The target is the bacterial sporulation protein YabP.

Target sequence: MEEKVRVKRPHRLNMEDRKRIDFTGITDVVSFDPVKVVLESDYGHITIKGEGLHVNRLSVEKGELDLDGRVDSVCYSEAGMKNKQDSFMSRLLR

Starting nanobody, numbered sequentially along the chain: QVQLVESGGGLVQPGRSLRLSCAASGYISSNGFRAWYRQAPGKQRELVASIIGGQPIDYADSVKGRFTISRDNGKNTVYLQMNSLKPEDTAVYYCNVALGSYWGQGTQVTVSS

Modelled complex:
Amino acid sequence: MEEKVRVKRPHRLNMEDRKRIDFTGITDVVSFDPVKVVLESDYGHITIKGEGLHVNRLSVEKGELDLDGRVDSVCYSEAGMKNKQDSFMSRLLR
Amino acid sequence: QVQLVESGGGLVQPGRSLRLSCAASGYISSNGFRAWYRQAPGKQRELVASIIGGQPIDYADSVKGRFTISRDNGKNTVYLQMNSLKPEDTAVYYCNVALGSYWGQGTQVTVSS
């Protein structure tokens, strides 16, 4: 039997000149269009609004996403997960 | 509950084409991330192609020029057009959402004489 204590992915945001925004700890790219991007993280939904937003780089393994384009806002919300992730079975302390 | 259903696999001769489909239910994605992976016997599962929005993001080097990922806006469905199939493409093909978090059951593709 395998159970894990659930550990949130470390999440960081770096924005440069409102022309590039880079994230770590991303668990999904929920929706994408050039003026609005919605991401999922262990710290909630992240809504990025802007213009000309496009993907510069994606690392699925690391949960990293780099976007280029003008950034107008970044908003976190507790949107709740519409689709439950499968529960991680917690690894029992031994 | 998220459910991904792959279809379109089968047994084909080398040089032929197949089109795989991945329909999702219980997961709403407006042009979000979707990917195809494959796993051949005795090998690790590998990324074949990925798409965000209307643009493909990555293709495995071994399939570039032969495979095309695409999506139908409004149907929550992503496709993999596989042309010029080779025996090396034989694998179970899996649809993936949420950056590796949710997988379908897979569809078998066998390329053999």

All structures and binding outcomes here come from computation, and none has been measured.

We begin with G26L+D58E, and predicted binding is much weaker. The binder's Gly26, in CDR1, has no lasting contact with the target, and its Asp58, in CDR2, only grazes the target's Leu58. The mutant cannot be placed reliably, and such sparse contacts don't explain why. The starting nanobody remains our working design.

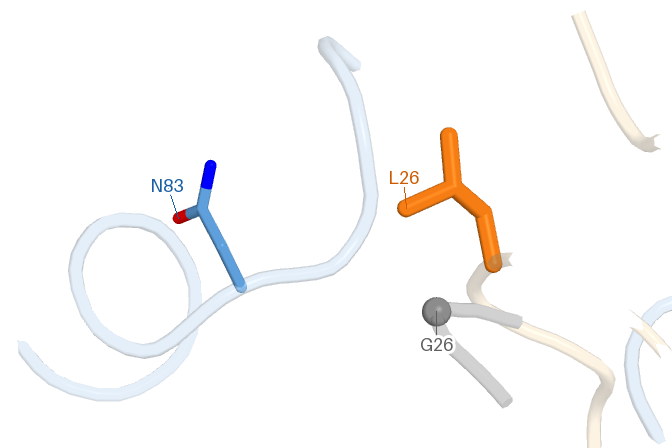
G26L is shown with target Asn83; in the close-ups, old side chains are gray, new ones orange and target residues blue. Each close-up shows one of several predicted models, with close polar atoms joined by dashes; only those that persist from model to model count as bonds in the text.

In CDR3, L99N+Y102P is predicted to be severely damaging. The binder's Leu99 rests against target Ile26, Thr27, Asp28, Leu58 and Val60. Asn99 keeps only Thr27, and the nanobody shifts. A polar amide probably suits this largely hydrophobic patch poorly, although proline at 102, a position without stable contact before or after, could also distort the loop.

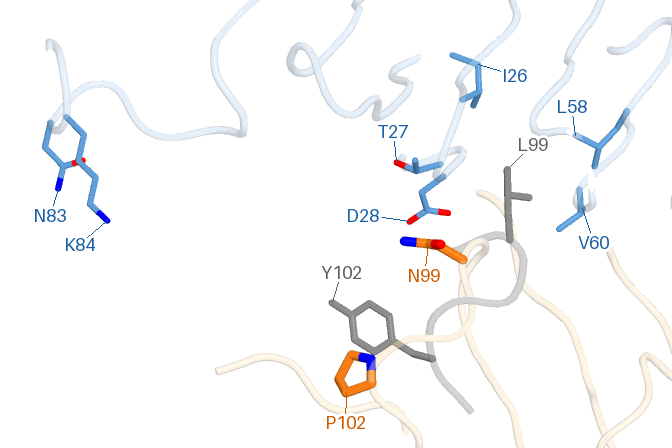
L99N+Y102P is shown with target Ile26, Thr27, Asp28, Leu58 and Val60.

F33D+A98V is computed to be highly unfavorable. The binder's Phe33, in CDR1, pairs its backbone with target Val29 and lays its ring against Val29, Leu58 and Val60. Its Ala98, in CDR3, touches target Asp28 and hydrogen-bonds to it through the backbone. No dependable binding mode emerges for the mutant. Burying a carboxylate among hydrophobic residues is a plausible cause, as is crowding by the branched valine.

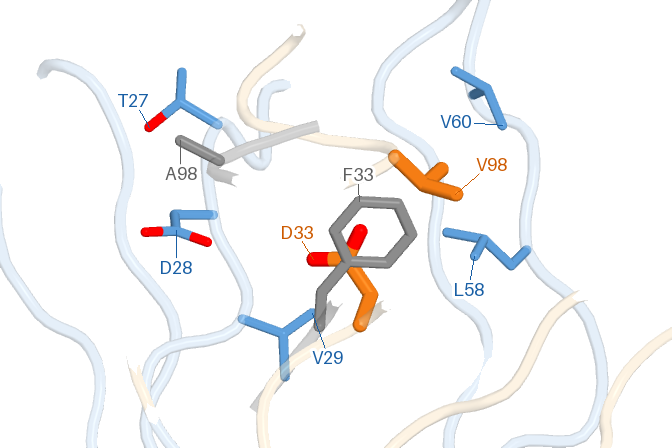
F33D+A98V is shown with target Asp28, Val29, Leu58 and Val60.

With G26F+S30G, both in CDR1, predicted binding is reduced. The binder's Ser30 makes backbone hydrogen bonds with target Val30 and Phe32, whereas Gly30 only brushes Val30 and Ser31. The nanobody moves, its Ser29 loses a hydrogen bond to the target's Val30 backbone, and the new Phe26 merely skims target Leu92. Glycine may leave this stretch too flexible to line up with the target strand.

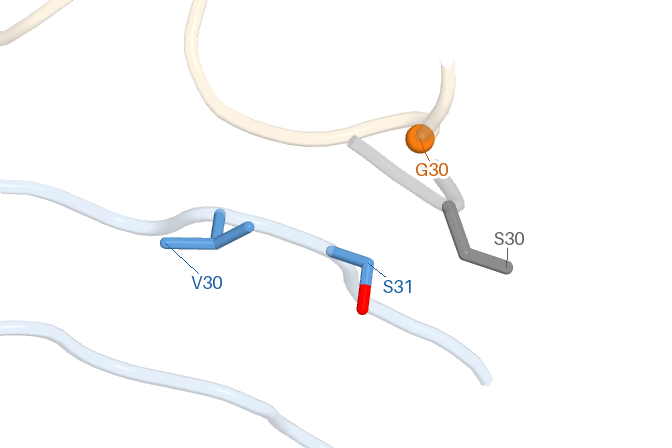
S30G is shown with target Val30 and Ser31.

S29I+A98Y is computed to be unfavorable. The binder's Ser29 hydrogen-bonds to the backbone of target Val30, while Ile29 finds no lasting partner. Tyr98 still lies against target Asp28 but lacks alanine's backbone hydrogen bond. In the shifted complex, binder Asn31 meets target Ser31 and binder Gly32 pairs with target Val30, apparently without making up the loss.

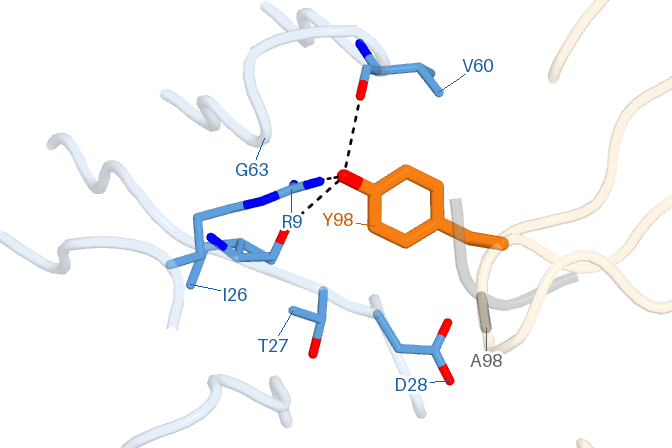
A98Y is shown with target Thr27, Asp28 and Val60.

Next comes L99F, and predicted binding is stronger. The binder's Phe99 retains leucine's contacts with target Ile26, Thr27, Asp28, Leu58 and Val60, and also reaches Val29. The broader ring probably fills this patch more completely while keeping it hydrophobic. This becomes the working design.

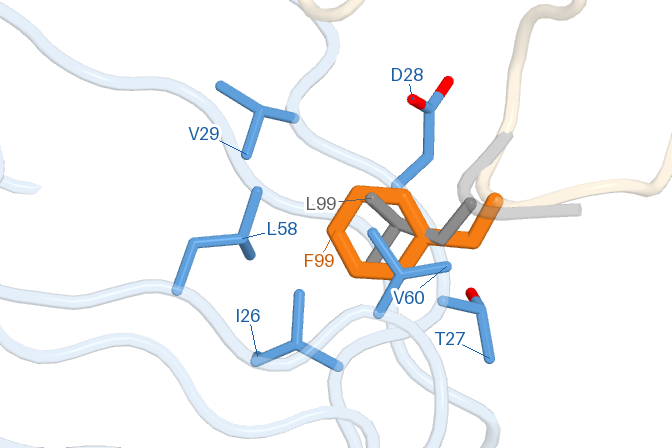
L99F is shown with target Ile26, Thr27, Asp28, Val29, Leu58 and Val60.

I52H, in CDR2, sharply reduces predicted binding. The binder's Ile52 nestles against target Val29, Phe32 and Val55, and with histidine there the complex is no longer modelled convincingly. Those nonpolar side chains offer an imidazole no hydrogen-bonding partner, and a flat ring may also fit them less well than isoleucine does.

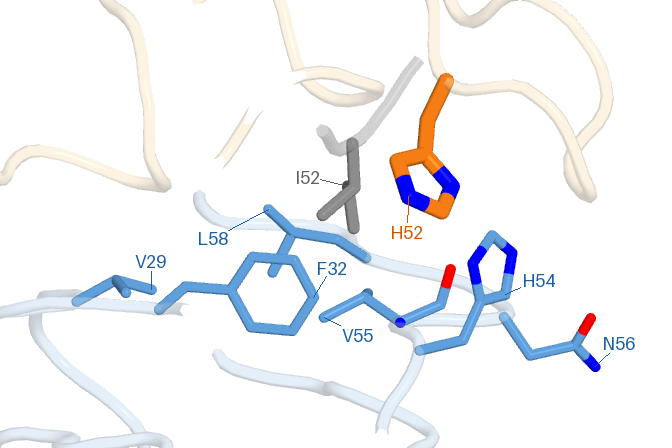
I52H is shown with target Val29, Phe32 and Val55.

A98G+G100Y is predicted to be advantageous. The binder's Gly98 gives up alanine's packing against target Asp28, only grazing it and Thr27. At position 100, where glycine had no stable contact, tyrosine settles against target Val60 and Glu61. Binder Phe99 also gains a backbone hydrogen bond with target Thr27. The tyrosine adds contact surface and the glycine may let CDR3 sit closer, but we cannot separate their effects. Both join the working design.

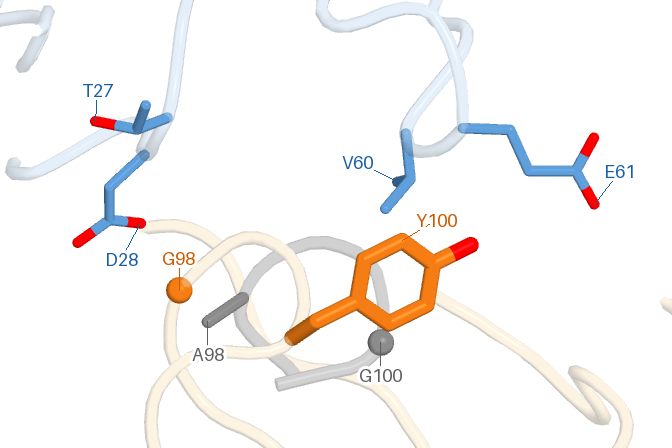
A98G+G100Y is shown with target Thr27, Asp28, Val60 and Glu61.

For F99D, predicted binding is far weaker. The binder's Phe99 now touches target Ile26, Thr27, Asp28, Val29, Leu58, Val60 and Gly63, and aspartate leaves no credible placement. The likely reason is that it removes a large hydrophobic surface and brings a negative charge close to the target's Asp28.

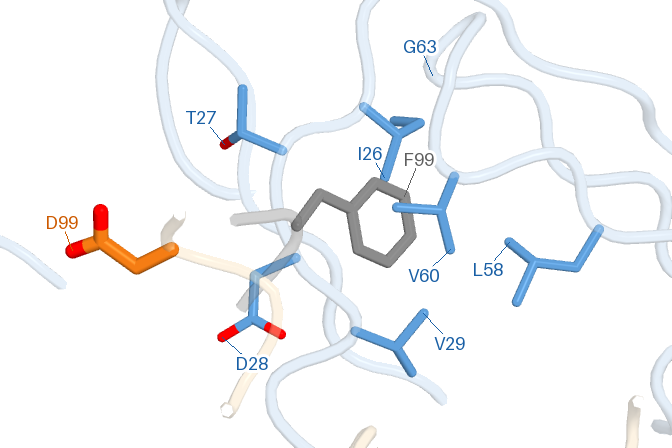
F99D, laid onto the earlier design's pose, is shown with target Ile26, Asp28, Val29, Leu58 and Val60.

Y27F+I52Y is computed to be strongly unfavorable. The binder's Tyr52 touches target Val29 and hydrogen-bonds to its backbone, but loses isoleucine's contacts with Phe32 and Val55. The nanobody repositions, and Phe27 in CDR1 meets target Gly80 and Met81, where Tyr27 had no regular partner by this stage.

New bonds form, including a salt bridge from binder Arg34 to target Asp28. However, binder Asn31 loses target Ser31 and Phe32, and binder Phe33 loses its backbone pairing with Val29. Together with histidine, this suggests that polar rings fit position 52 poorly.

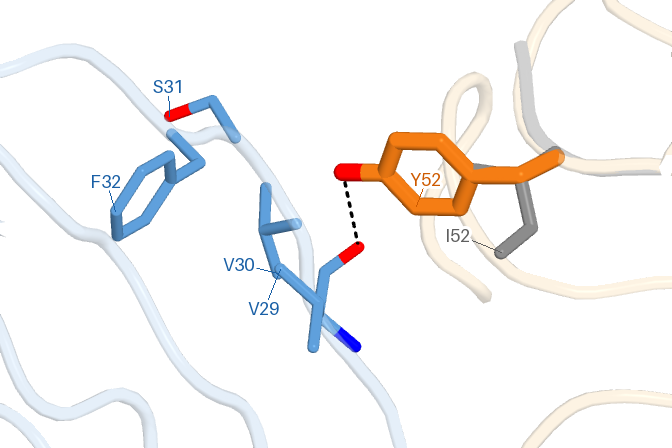
I52Y is shown with target Val29, Val30, Ser31 and Phe32, with the old binder laid onto the new pose.

With P56V+S101K, predicted binding is improved. The binder's Ser101, in CDR3, scarcely reaches target Thr27. The longer, positively charged lysine lies along Thr27, hydrogen-bonds to it and forms a salt bridge with target Glu40. Neither proline nor valine at 56, in CDR2, holds a contact, though binder Gln55 now meets target Val55 and binder Asn31 pairs backbones with target Phe32. Lysine offers the more direct explanation, but removing proline could help CDR2 settle. We carry both forward.

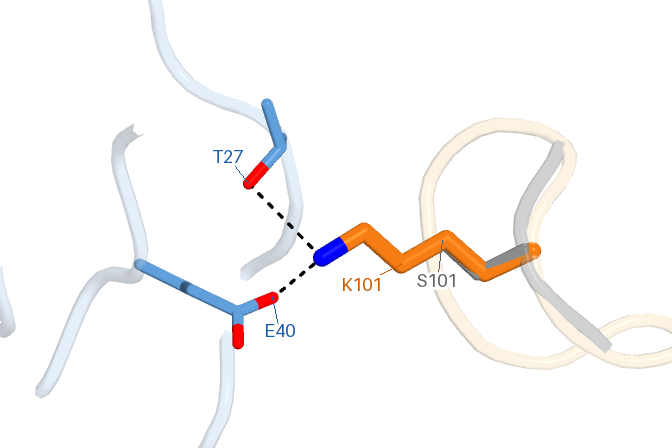
S101K is shown with target Thr27 and Glu40.

G98E+Y100P is predicted to be very damaging, and the mutant has no trustworthy placement. The binder's Gly98 sits beside target Thr27 and Asp28, where glutamate would add bulk and a repelling charge. Proline removes the ring that binder Tyr100 presses against target Val60 and Glu61, and restricts the loop's backbone. Either could be responsible.

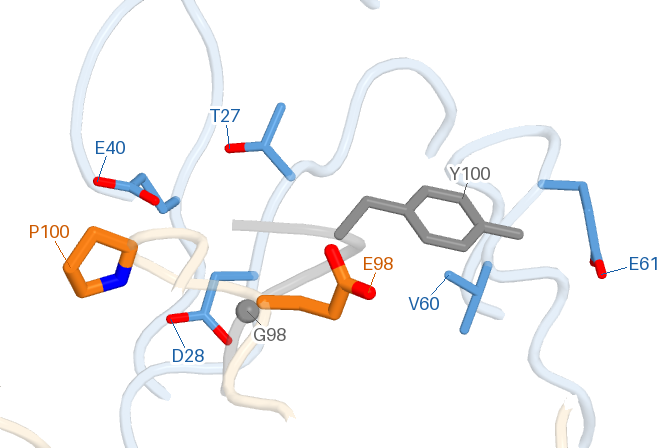
G98E+Y100P, laid onto the earlier design's pose, is shown with target Thr27, Asp28, Val60 and Glu61.

Y27F+F99W gives weaker predicted binding. The binder's Trp99 keeps all of phenylalanine's contacts, including the backbone bond with target Thr27, and extends to Glu64. At binder position 27, only a glancing touch of target Met81 disappears. The contacts don't explain the decline, though the indole may be too large for a comfortable fit.

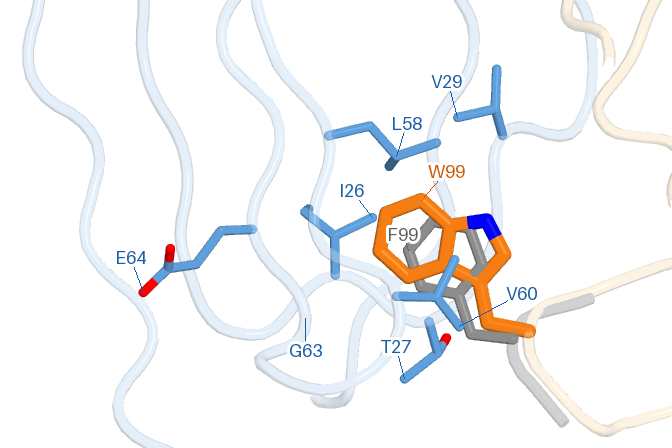
F99W is shown with target Ile26, Val29, Leu58, Val60, Gly63 and Glu64.

F99L+K101Y is computed to be unfavorable. The binder's Leu99 loses target Val29, Gly63 and the backbone bond with Thr27. Tyr101 still touches Thr27, but lacks lysine's hydrogen bond to it and the salt bridge with target Glu40. Binder Tyr100 also slips off target Glu61. Although binder Ser29 regains its bond to target Val30, the losses across CDR3 seem to matter more.

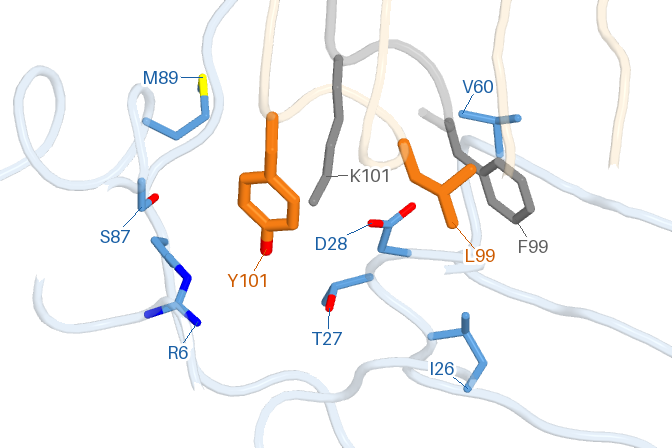
F99L+K101Y is shown with target Ile26, Thr27, Asp28 and Val60.

Y27F+F33I is predicted to be tolerated, with binding essentially unchanged. The binder's Ile33 keeps its backbone pairing and packing with target Val29, but no longer reaches Leu58 or Val60. Phe27 drops the faint contact with target Met81, and binder Ser29 leaves target Ser31. Binder Lys101 trades target Thr27 for a salt bridge with Asp28, which may compensate. Position 33 apparently accepts a smaller hydrophobic residue, but with no gain, the working design stays as it is.

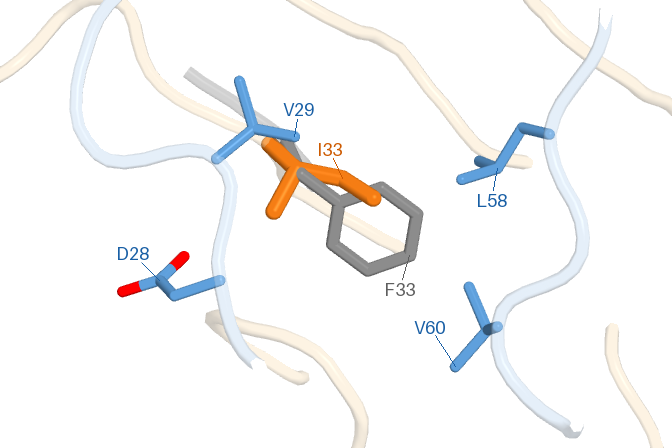
F33I is shown with target Asp28, Val29, Leu58 and Val60.

With F99L alone, predicted binding is reduced. The binder's Leu99 keeps the backbone bond with target Thr27 but loses Asp28, Val29 and Gly63. Binder Tyr100 loses target Glu61, and binder Lys101 loses its hydrogen bond to Thr27. So the phenyl ring seems both to fill its own site and to position its CDR3 neighbors.

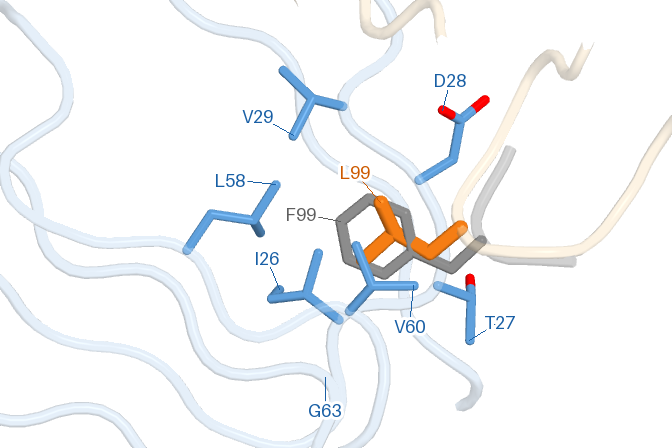
F99L is shown with target Ile26, Thr27, Asp28, Val29, Leu58, Val60 and Gly63.

The best design overall carries P56V+A98G+L99F+G100Y+S101K. Its interface is modelled with confidence, and its predicted binding is much stronger than the starting nanobody's.

Final sequence: QVQLVESGGGLVQPGRSLRLSCAASGYISSNGFRAWYRQAPGKQRELVASIIGGQVIDYADSVKGRFTISRDNGKNTVYLQMNSLKPEDTAVYYCNVGFYKYWGQGTQVTVSS

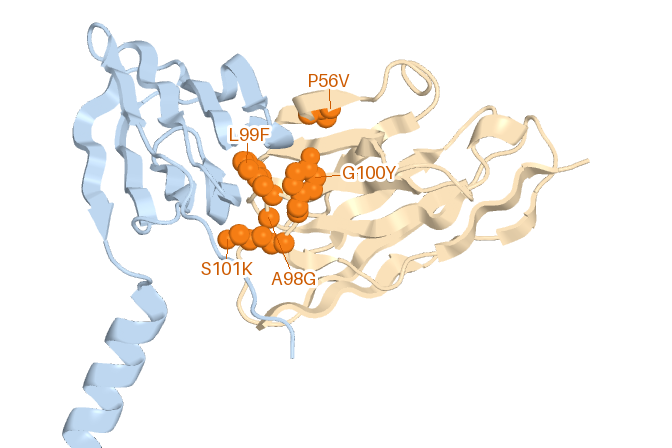
The whole final complex is shown with the target pale blue, the binder pale orange and side chains that differ from the start as orange spheres.

So what does YabP want from a binder? The predictions favor hydrophobic side chains over the target's Ile26, Val29, Phe32, Val55, Leu58 and Val60. The clearest preferences are phenylalanine at binder position 99 and isoleucine at 52, supported by Ile57 against target Val55 and Leu58 and by phenylalanine or isoleucine at 33. Binder residues 31, 33 and 99 pair their backbones with target Phe32, Val29 and Thr27, respectively. Around this core, the favored combination is glycine at 98, tyrosine at 100 against target Val60 and Glu61, and lysine at 101 reaching target Glu40, although each arrived with another mutation.

The predictions argue against aspartate or the smaller leucine at binder position 99, and against histidine at 52. More tentatively, from paired mutations, they disfavor tyrosine at 52, asparagine or tryptophan at 99, aspartate at 33, larger residues at 98, proline in CDR3, and CDR1 changes that loosen its hydrogen bonds to the target strand.